# Fitting a helical minibinder to a Roadblock/LAMTOR2 domain

An arginine sits midway along a helix of the target, a Roadblock/LAMTOR2 domain-containing protein from Calidithermus. The helix offers several hydrophobic side chains, with charged residues toward either end and a glycine-rich stretch nearby. Together these form the site for an 86-residue minibinder.

Target sequence: MLKPGLEPLLSPFLDKPEVETAMVIGPGGAMLGQVGQMPPDPEVFTVYCRTLFSIAGVLGERTGYSTLDGLILEYRGHQLIFNRINTDHSLVLVVRGSGQLGVLRYLVQRQLPQIVEHLA

Starting binder sequence: SKERDELHANIRIQAQGAYNVMARKLAELKAKKGKTGKDKAKIKRMEKALKNLKKVMKLAEENPKSTEVHEKLLAQIVVLLMAHAN

Predicted structure:
Amino acid sequence: MLKPGLEPLLSPFLDKPEVETAMVIGPGGAMLGQVGQMPPDPEVFTVYCRTLFSIAGVLGERTGYSTLDGLILEYRGHQLIFNRINTDHSLVLVVRGSGQLGVLRYLVQRQLPQIVEHLA
Amino acid sequence: SKERDELHANIRIQAQGAYNVMARKLAELKAKKGKTGKDKAKIKRMEKALKNLKKVMKLAEENPKSTEVHEKLLAQIVVLLMAHAN
Repeated sequence: MLKPGLEPLLSPFLDKPEVETAMVIGPGGAMLGQVGQMPPDPEVFTVYCRTLFSIAGVLGERTGYSTLDGLILEYRGHQLIFNRINTDHSLVLVVRGSGQLGVLRYLVQRQLPQIVEHLA
Repeated sequence: SKERDELHANIRIQAQGAYNVMARKLAELKAKKGKTGKDKAKIKRMEKALKNLKKVMKLAEENPKSTEVHEKLLAQIVVLLMAHAN
């Protein structure tokens, strides 16, 4: 179910040309908002994303490292950058090439509080 | 703990989401005209994986505090994803 007003909060990620997609994924892998290029087979894509984040969360639980805040998958031509919004929502960026992680982290830090508030 | 209870609940919700998506994909594949041997094999793998996922989903609902059951549930979601991918 799309959440009204979420996409304007995601648009700033597209100011970076290497960012192909920014999306918010909610409970069960539901896509709540998305800007940029739609990933292929998006409902399967979001199920993969949430499942991976859940597995990484279980790893943290088993090792005692505490709450998982993020996950980065580095492919040879793309990066997937996950950031925890809250217990059951994640921000996912699809980035072409090897984007500058520091710049993208700064942008996430700027946008994330507004996204958290919007989903409250 | 509250965090672990929330993690377990989110895993159960994720399992339902994955089940629903992949059941729709299976229905689409079953409705395809001119199915290949690969299509038919994929149908069989997905049917088995969906059936097994449903069993573990029920077990997780019955055992909401069991870490082992919820890890099994996650593993079964992965089996389903791989059945669809292959």

All structures and outcomes here are computed rather than measured, and each change in binding reflects how a structure prediction model rates that variant's interface.

The arginine is target R50. The binder lays its first and third helices across the site, from target D41 and E43 at one end to target E61 and R62 at the other. Each trial makes one or more replacements in the running best, which at first is the starting design. Replacements always refer to binder residues.

## The charged ends and the neighboring loop

Trial 1 gives the binder E71Y, with which it will likely bind the target worse. Binder E71, on helix 3, rests against target V58 and forms a salt bridge with target R62. Tyrosine cannot supply the negative charge, which may explain the loss. The variant cannot be placed reliably on the target, so its new contacts are unknown, and it is set aside.

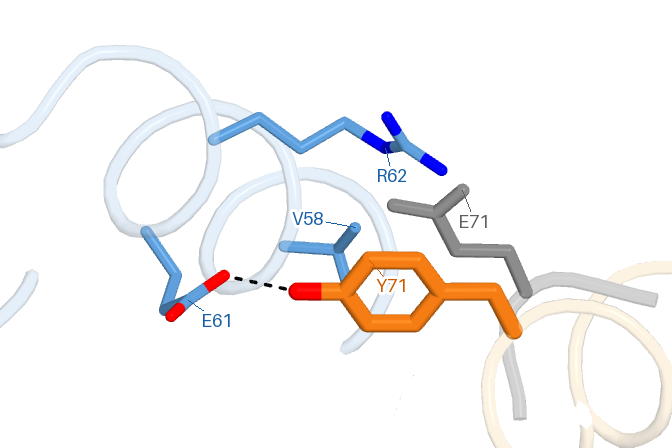
E71Y beside target V58, E61 and R62, with the old side chain in gray, the new one in orange and target residues in blue. Each close-up shows one of several predicted models, with close polar atoms joined by dashes; some don't hold up in repeat predictions, and the text doesn't count them.

Following V21N, K25R and L81V in trial 2, predicted binding is reduced. In the running best, binder V21 lies against target E43 and V47, binder K25 pairs with target D41, and binder L81 meets target Y48 and T51. The variant has no dependable modelled position. A polar asparagine and a shorter valine could both weaken hydrophobic packing, but the effects cannot be separated.

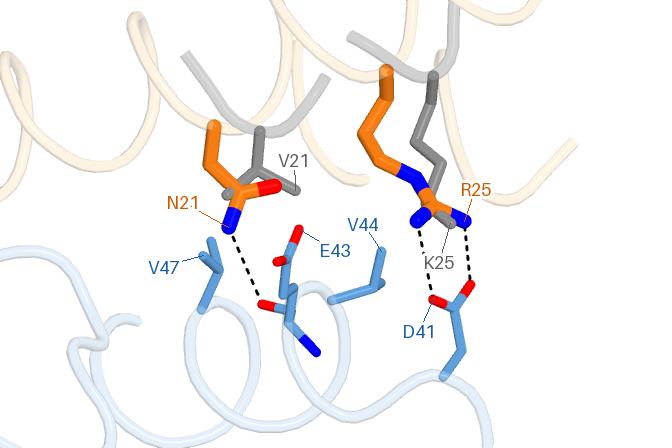
V21N and K25R beside target D41, E43, V44 and V47.

Here is what E6P and N10R do in trial 3: they lower predicted affinity. Binder E6 only grazes target T87, while binder N10 hydrogen-bonds to that loop residue's backbone. Proline may disturb helix 1, and arginine may be too long to make the same bond, though the new complex is too uncertain to show either.

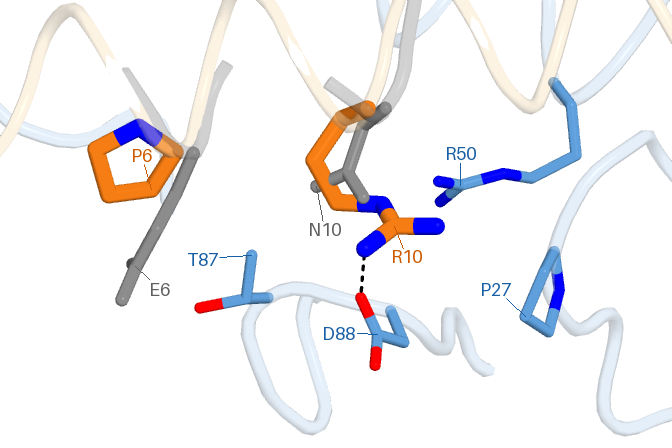
E6P and N10R beside target P27, R50, T87 and D88.

Next to the running best, the K25R variant of trial 4 is predicted to bind about equally well. The arginine keeps the salt bridge to target D41 and adds one to target E43, but gives up the lysine's packing against target V44. Either positive side chain seems to suit this acidic patch. With no clear gain, the binder keeps K25.

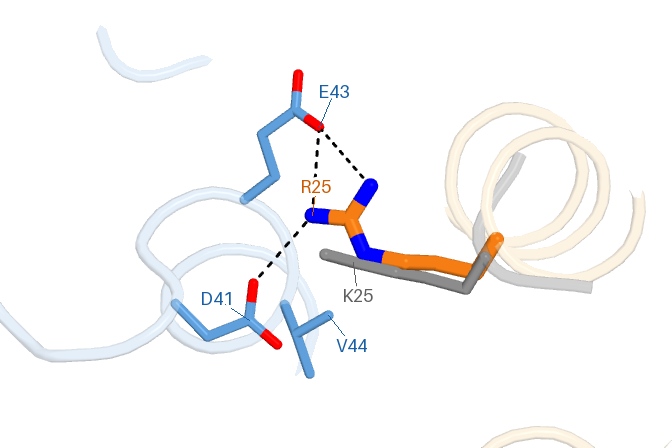
K25R beside target D41, E43 and V44.

With V21P and R24F introduced in trial 5, computed affinity falls. The replacements remove the valine lying against target E43 and V47 and the arginine paired with target E43. No trustworthy arrangement emerges for the variant. Both the lost charge and a proline, which lacks the backbone hydrogen that a helix needs, are plausible causes.

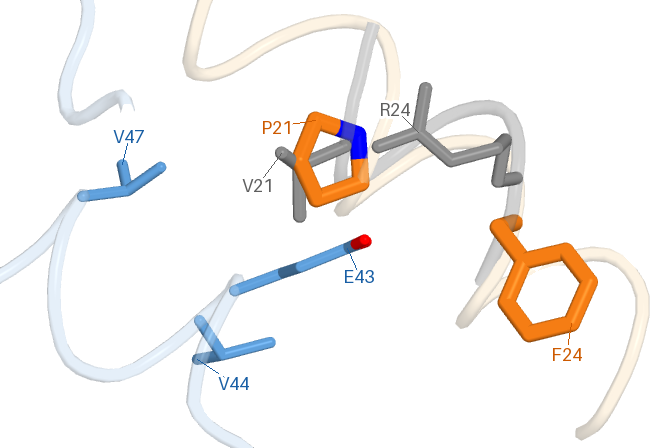
V21P and R24F beside target E43, V44 and V47.

The G17Q, E71Y and L74M variant of trial 6 shows reduced predicted binding. Binder G17 originally just brushes target G28, and binder L74 nestles against target S54, I55 and V58. Where the new side chains would sit is unresolved. Since E71Y is unfavorable alone, this says little about its companions, and the starting design remains the running best.

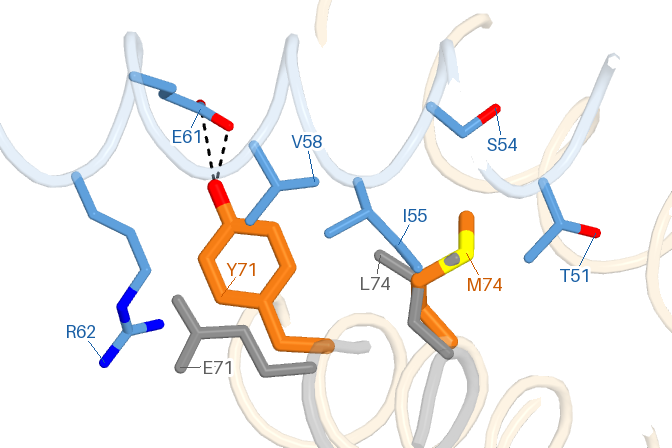
E71Y and L74M beside target S54, I55, V58 and R62.

## The center of the site

If the binder is given Q14N, as in trial 7, it will likely bind the target far better. On helix 1, the glutamine touches target G28 and R50 and hydrogen-bonds to target T51 and the backbones of G29 and V47. The asparagine stays against target R50 but bonds to target S54 and the G28 backbone instead. Binder A18 also comes to rest on target V47.

Asparagine offers the same amide on a side chain one carbon shorter, so it probably lets the helix settle closer while still finding polar partners. This variant becomes the running best.

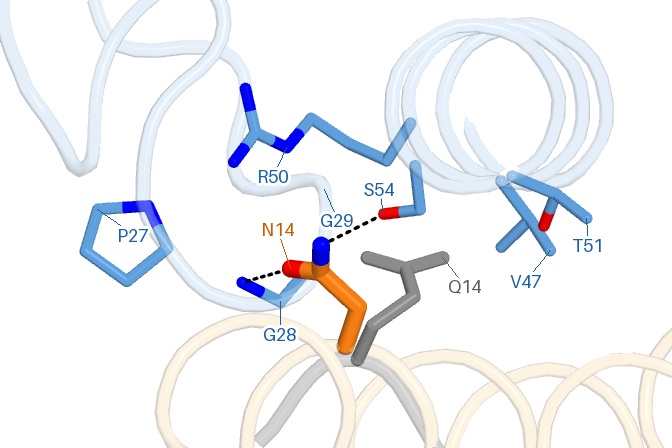
Q14N beside target G28, G29, V47, R50, T51 and S54.

Following A18L in trial 8, predicted binding is sharply reduced. The alanine's methyl group sits against target V47, whereas the leucine variant finds no convincing placement. The likely lesson is that a hydrophobic contact need not have room for a larger side chain. The binder keeps A18.

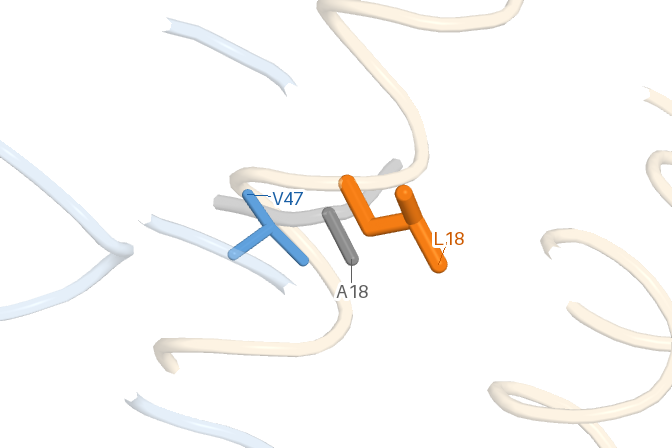
A18L beside target V47.

Trial 9 combines N10Q, A18T and T67P, and together they greatly lower predicted affinity. Binder Q10 keeps the asparagine's hydrogen bonds to target R50 and D88 but loses the one to the target T87 backbone. Binder T18 still meets target V47, while binder N14 slips off target R50. Binder position 67 makes no lasting target contact in either form. Crowding by threonine or distortion of helix 3 by proline could be responsible, and the variant is dropped.

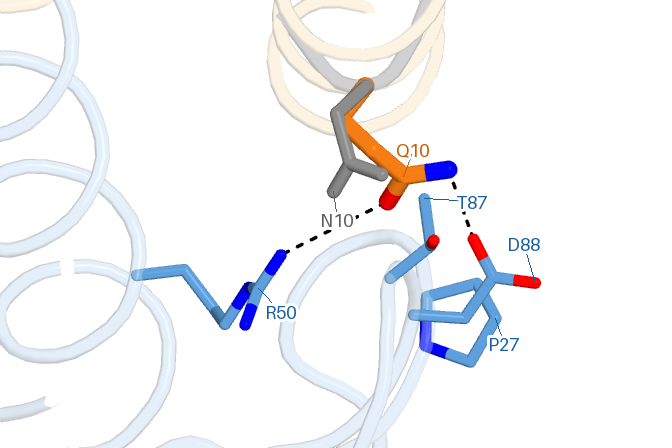
N10Q beside target P27, R50, T87 and D88.

Next to the running best, the N10Q and I13D variant of trial 10 is predicted to bind better. Binder I13 simply leans on target P27. Aspartate keeps that contact, hydrogen-bonds to the target G28 backbone and forms a salt bridge with target R50. Binder position 10 trades target R50, T87 and D88 for a hydrogen bond to target S54.

Elsewhere, binder E6 pairs with target R84, binder N14 shifts its backbone bond from target G28 to R50, and binder M82 leaves target Y48. Giving the central arginine a countercharge is an attractive explanation, although neither replacement is tested alone. Both are carried forward.

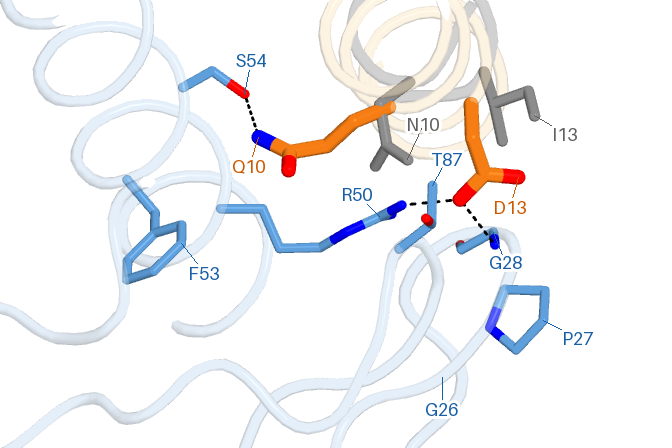
I13D and N10Q beside target P27, G28, R50, S54 and T87.

## Helix 3 and the rim of the interface

With L74E and H84P introduced in trial 11, modelled affinity falls steeply. Binder E74 hydrogen-bonds to target S54 and still touches I55, but lacks the leucine's contact with target V58. Binder positions 84 and 22 both lose hold of target V44, and binder E6 parts from target R84. Burying a charge beside hydrophobic residues is probably costly, and proline may fray the helix end. Neither replacement is kept.

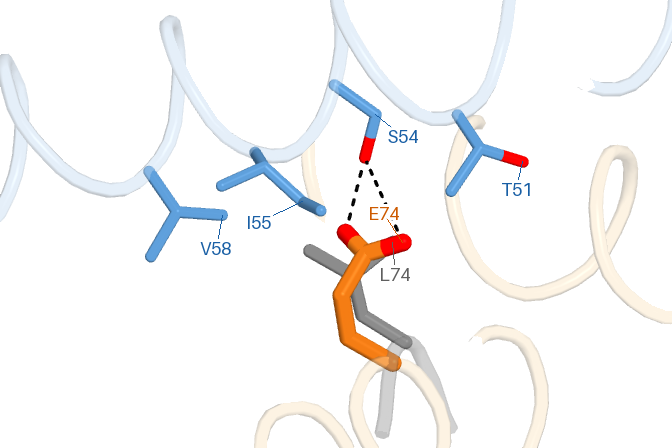
L74E beside target T51, S54, I55 and V58.

The E6D and I77V variant of trial 12 shows essentially unchanged predicted binding. The shorter aspartate loses the salt bridge to target R84, while binder position 77 only skims target T51 before and after. Binder N14 moves a hydrogen bond to target T51, and binder L74 loses touch with target V58. The bridge to target R84 therefore looks dispensable, but the running best stays as it is.

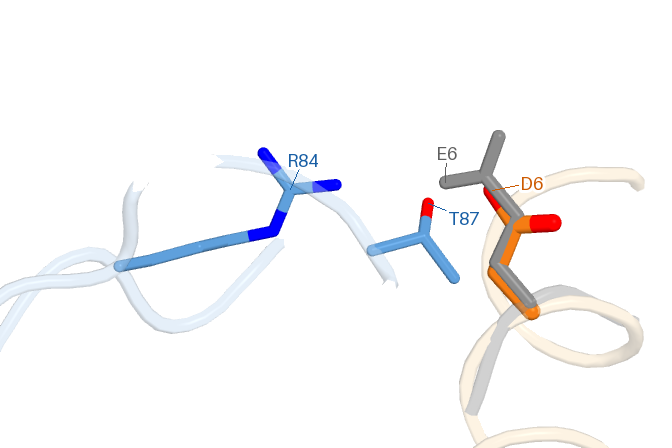
E6D beside target R84 and T87.

Here is what N20D, T67S and Q76E do in trial 13: they raise predicted affinity. None of these binder positions holds a persistent contact with the target, before or after, so the contacts do not explain the gain. The binder does become more negatively charged, though whether that matters is untested. All three replacements join the running best.

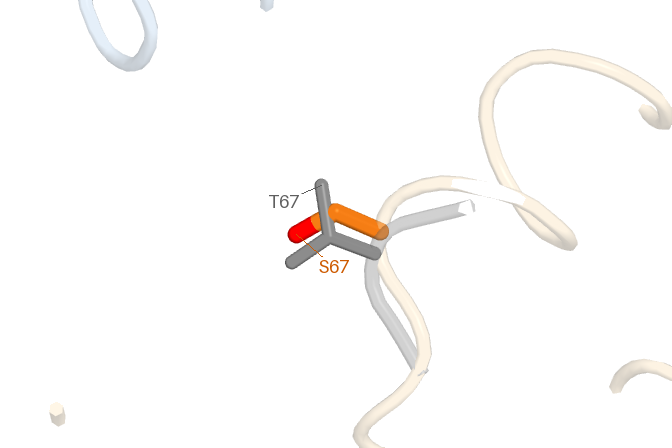
T67S on the binder, with no target residue near enough to be drawn.

Compared with this running best, the E6H, E71D and V78S variant of trial 14 is expected to bind worse. Binder position 6 exchanges its salt bridge with target R84 for contact with target T87. Binder D71 still pairs with target R62 but no longer reaches V58, and binder position 78 remains in faint contact with target T51 and I55. Thinner hydrophobic cover along helix 3 may be the cost, and the variant is set aside.

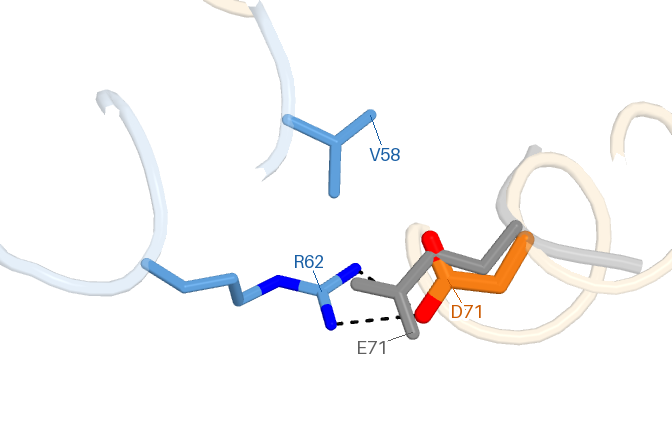
E71D beside target V58 and R62.

## Around the target's glycines and V47

If the binder is given E3H, N14Q and G17E, as in trial 15, it will likely bind far worse. Histidine gives up binder E3's hydrogen bond to target S66. Binder Q14 bonds to target T51 and S54, and binder E17 presses against target G28 and G29, where glycine had no side chain. Binder A18 loses contact with target V47, suggesting that the larger residues push helix 1 out of place.

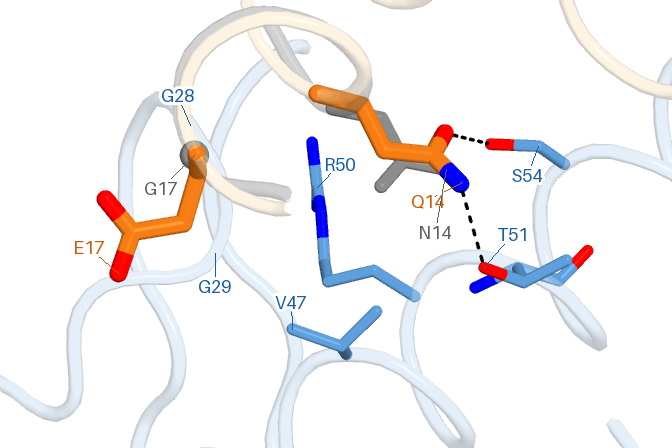
N14Q and G17E beside target G28, G29, V47, R50, T51 and S54.

Following G17Q and V21E in trial 16, computed binding is greatly reduced. Unlike glycine, binder Q17 lies against target G28, G29 and V47 and hydrogen-bonds to target T46 and R50, yet binder A18 again leaves target V47. Binder E21 keeps the valine's neighbors but puts a negative charge beside target E43, which loses its salt bridge to binder R24. Crowding and repulsion may outweigh the added hydrogen bonds.

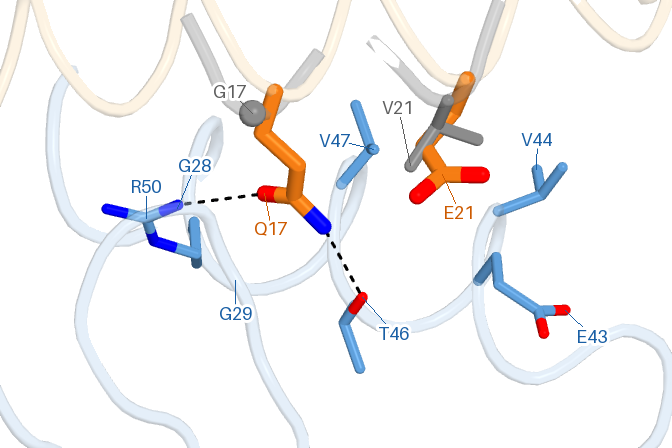
G17Q and V21E beside target G28, G29, E43, T46, V47 and R50.

With N14Q and G17N introduced in trial 17, predicted affinity drops sharply. Binder position 14 loses its bond to target S54 and reaches for target T51 and the V47 backbone, much as in the starting design. Binder N17 meets target G28, while binder D13 lifts off target P27 and binder L7 off target G57. Extra bulk again seems to shift helix 1.

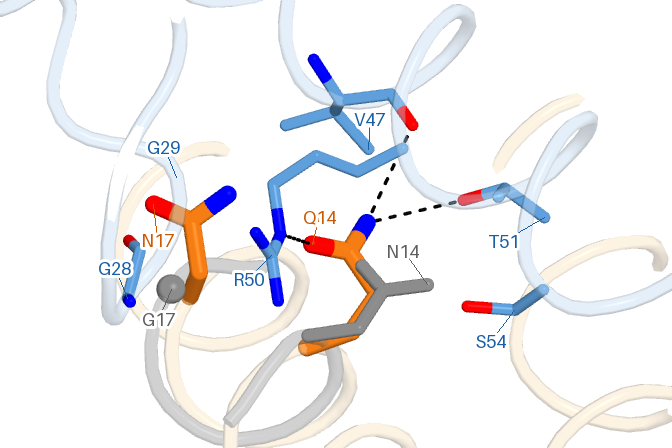
N14Q and G17N beside target G28, V47, R50, T51 and S54.

The I11V and L81Y variant of trial 18 shows much weaker predicted binding. Binder position 11 has only glancing contacts either way. Binder Y81 keeps the leucine's packing against target V47, Y48 and T51 and adds hydrogen bonds to T51 and the V47 backbone. However, binder A18 and V21 both lose target V47, so the bulky ring may displace helix 1. Nothing from trials 15 to 18 is carried forward.

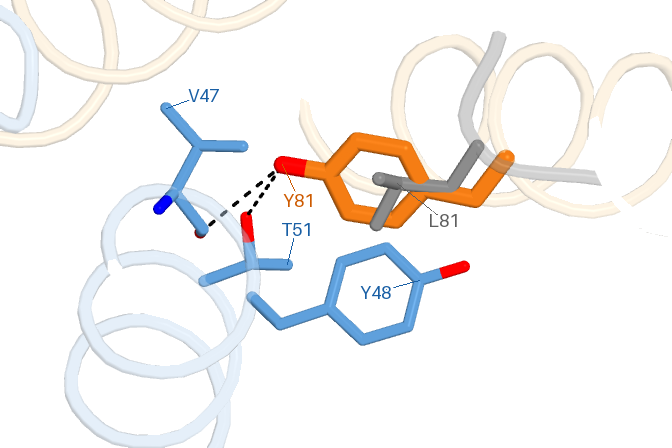
L81Y beside target V47, Y48 and T51.

## What this target wants from a binder

The best design overall comes from trial 13 and carries N10Q, I13D, Q14N, N20D, T67S and Q76E. It is predicted to bind far better than the starting design, with a confidently modelled interface.

Final binder sequence: SKERDELHAQIRDNAQGAYDVMARKLAELKAKKGKTGKDKAKIKRMEKALKNLKKVMKLAEENPKSSEVHEKLLAEIVVLLMAHAN

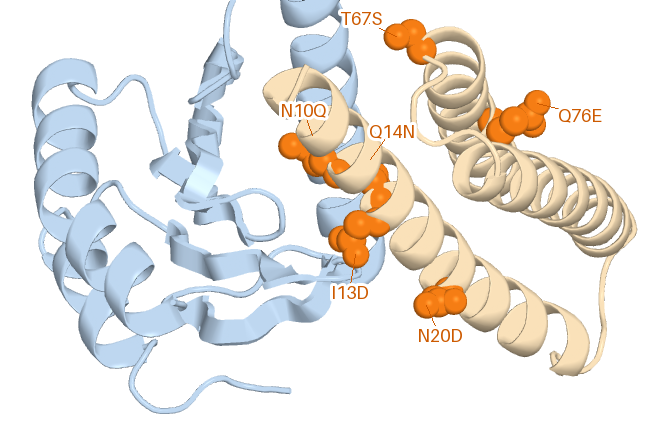
The whole final complex, with the target in pale blue, the binder in pale orange and side chains that differ from the start as orange spheres.

At the center, the predictions favor short polar side chains facing target R50. Asparagine at binder position 14 has the clearest support, and aspartate at 13 is favored together with glutamine at 10. Next to them, the binder does best staying small, with A18 against target V47 and G17 near target G28, although that glycine is only ever replaced in combination.

Along the target helix, the favored design keeps aliphatic side chains: binder L7 and L74 against target V58, and binder V21 and L81 against target V47. At the ends it matches charges, with binder R24 and a lysine or arginine at 25 facing target E43 and D41, binder R4 facing target E61, and binder E71 facing target R62.

The predictions argue against added bulk at binder positions 14, 17, 18 and 81, acidic residues at 21 and 74, tyrosine at 71, and proline within the helices. Several of these cautions rest on combined replacements. Overall, the predictions favor a close fit of helix 1 over extra hydrogen bonds from larger side chains.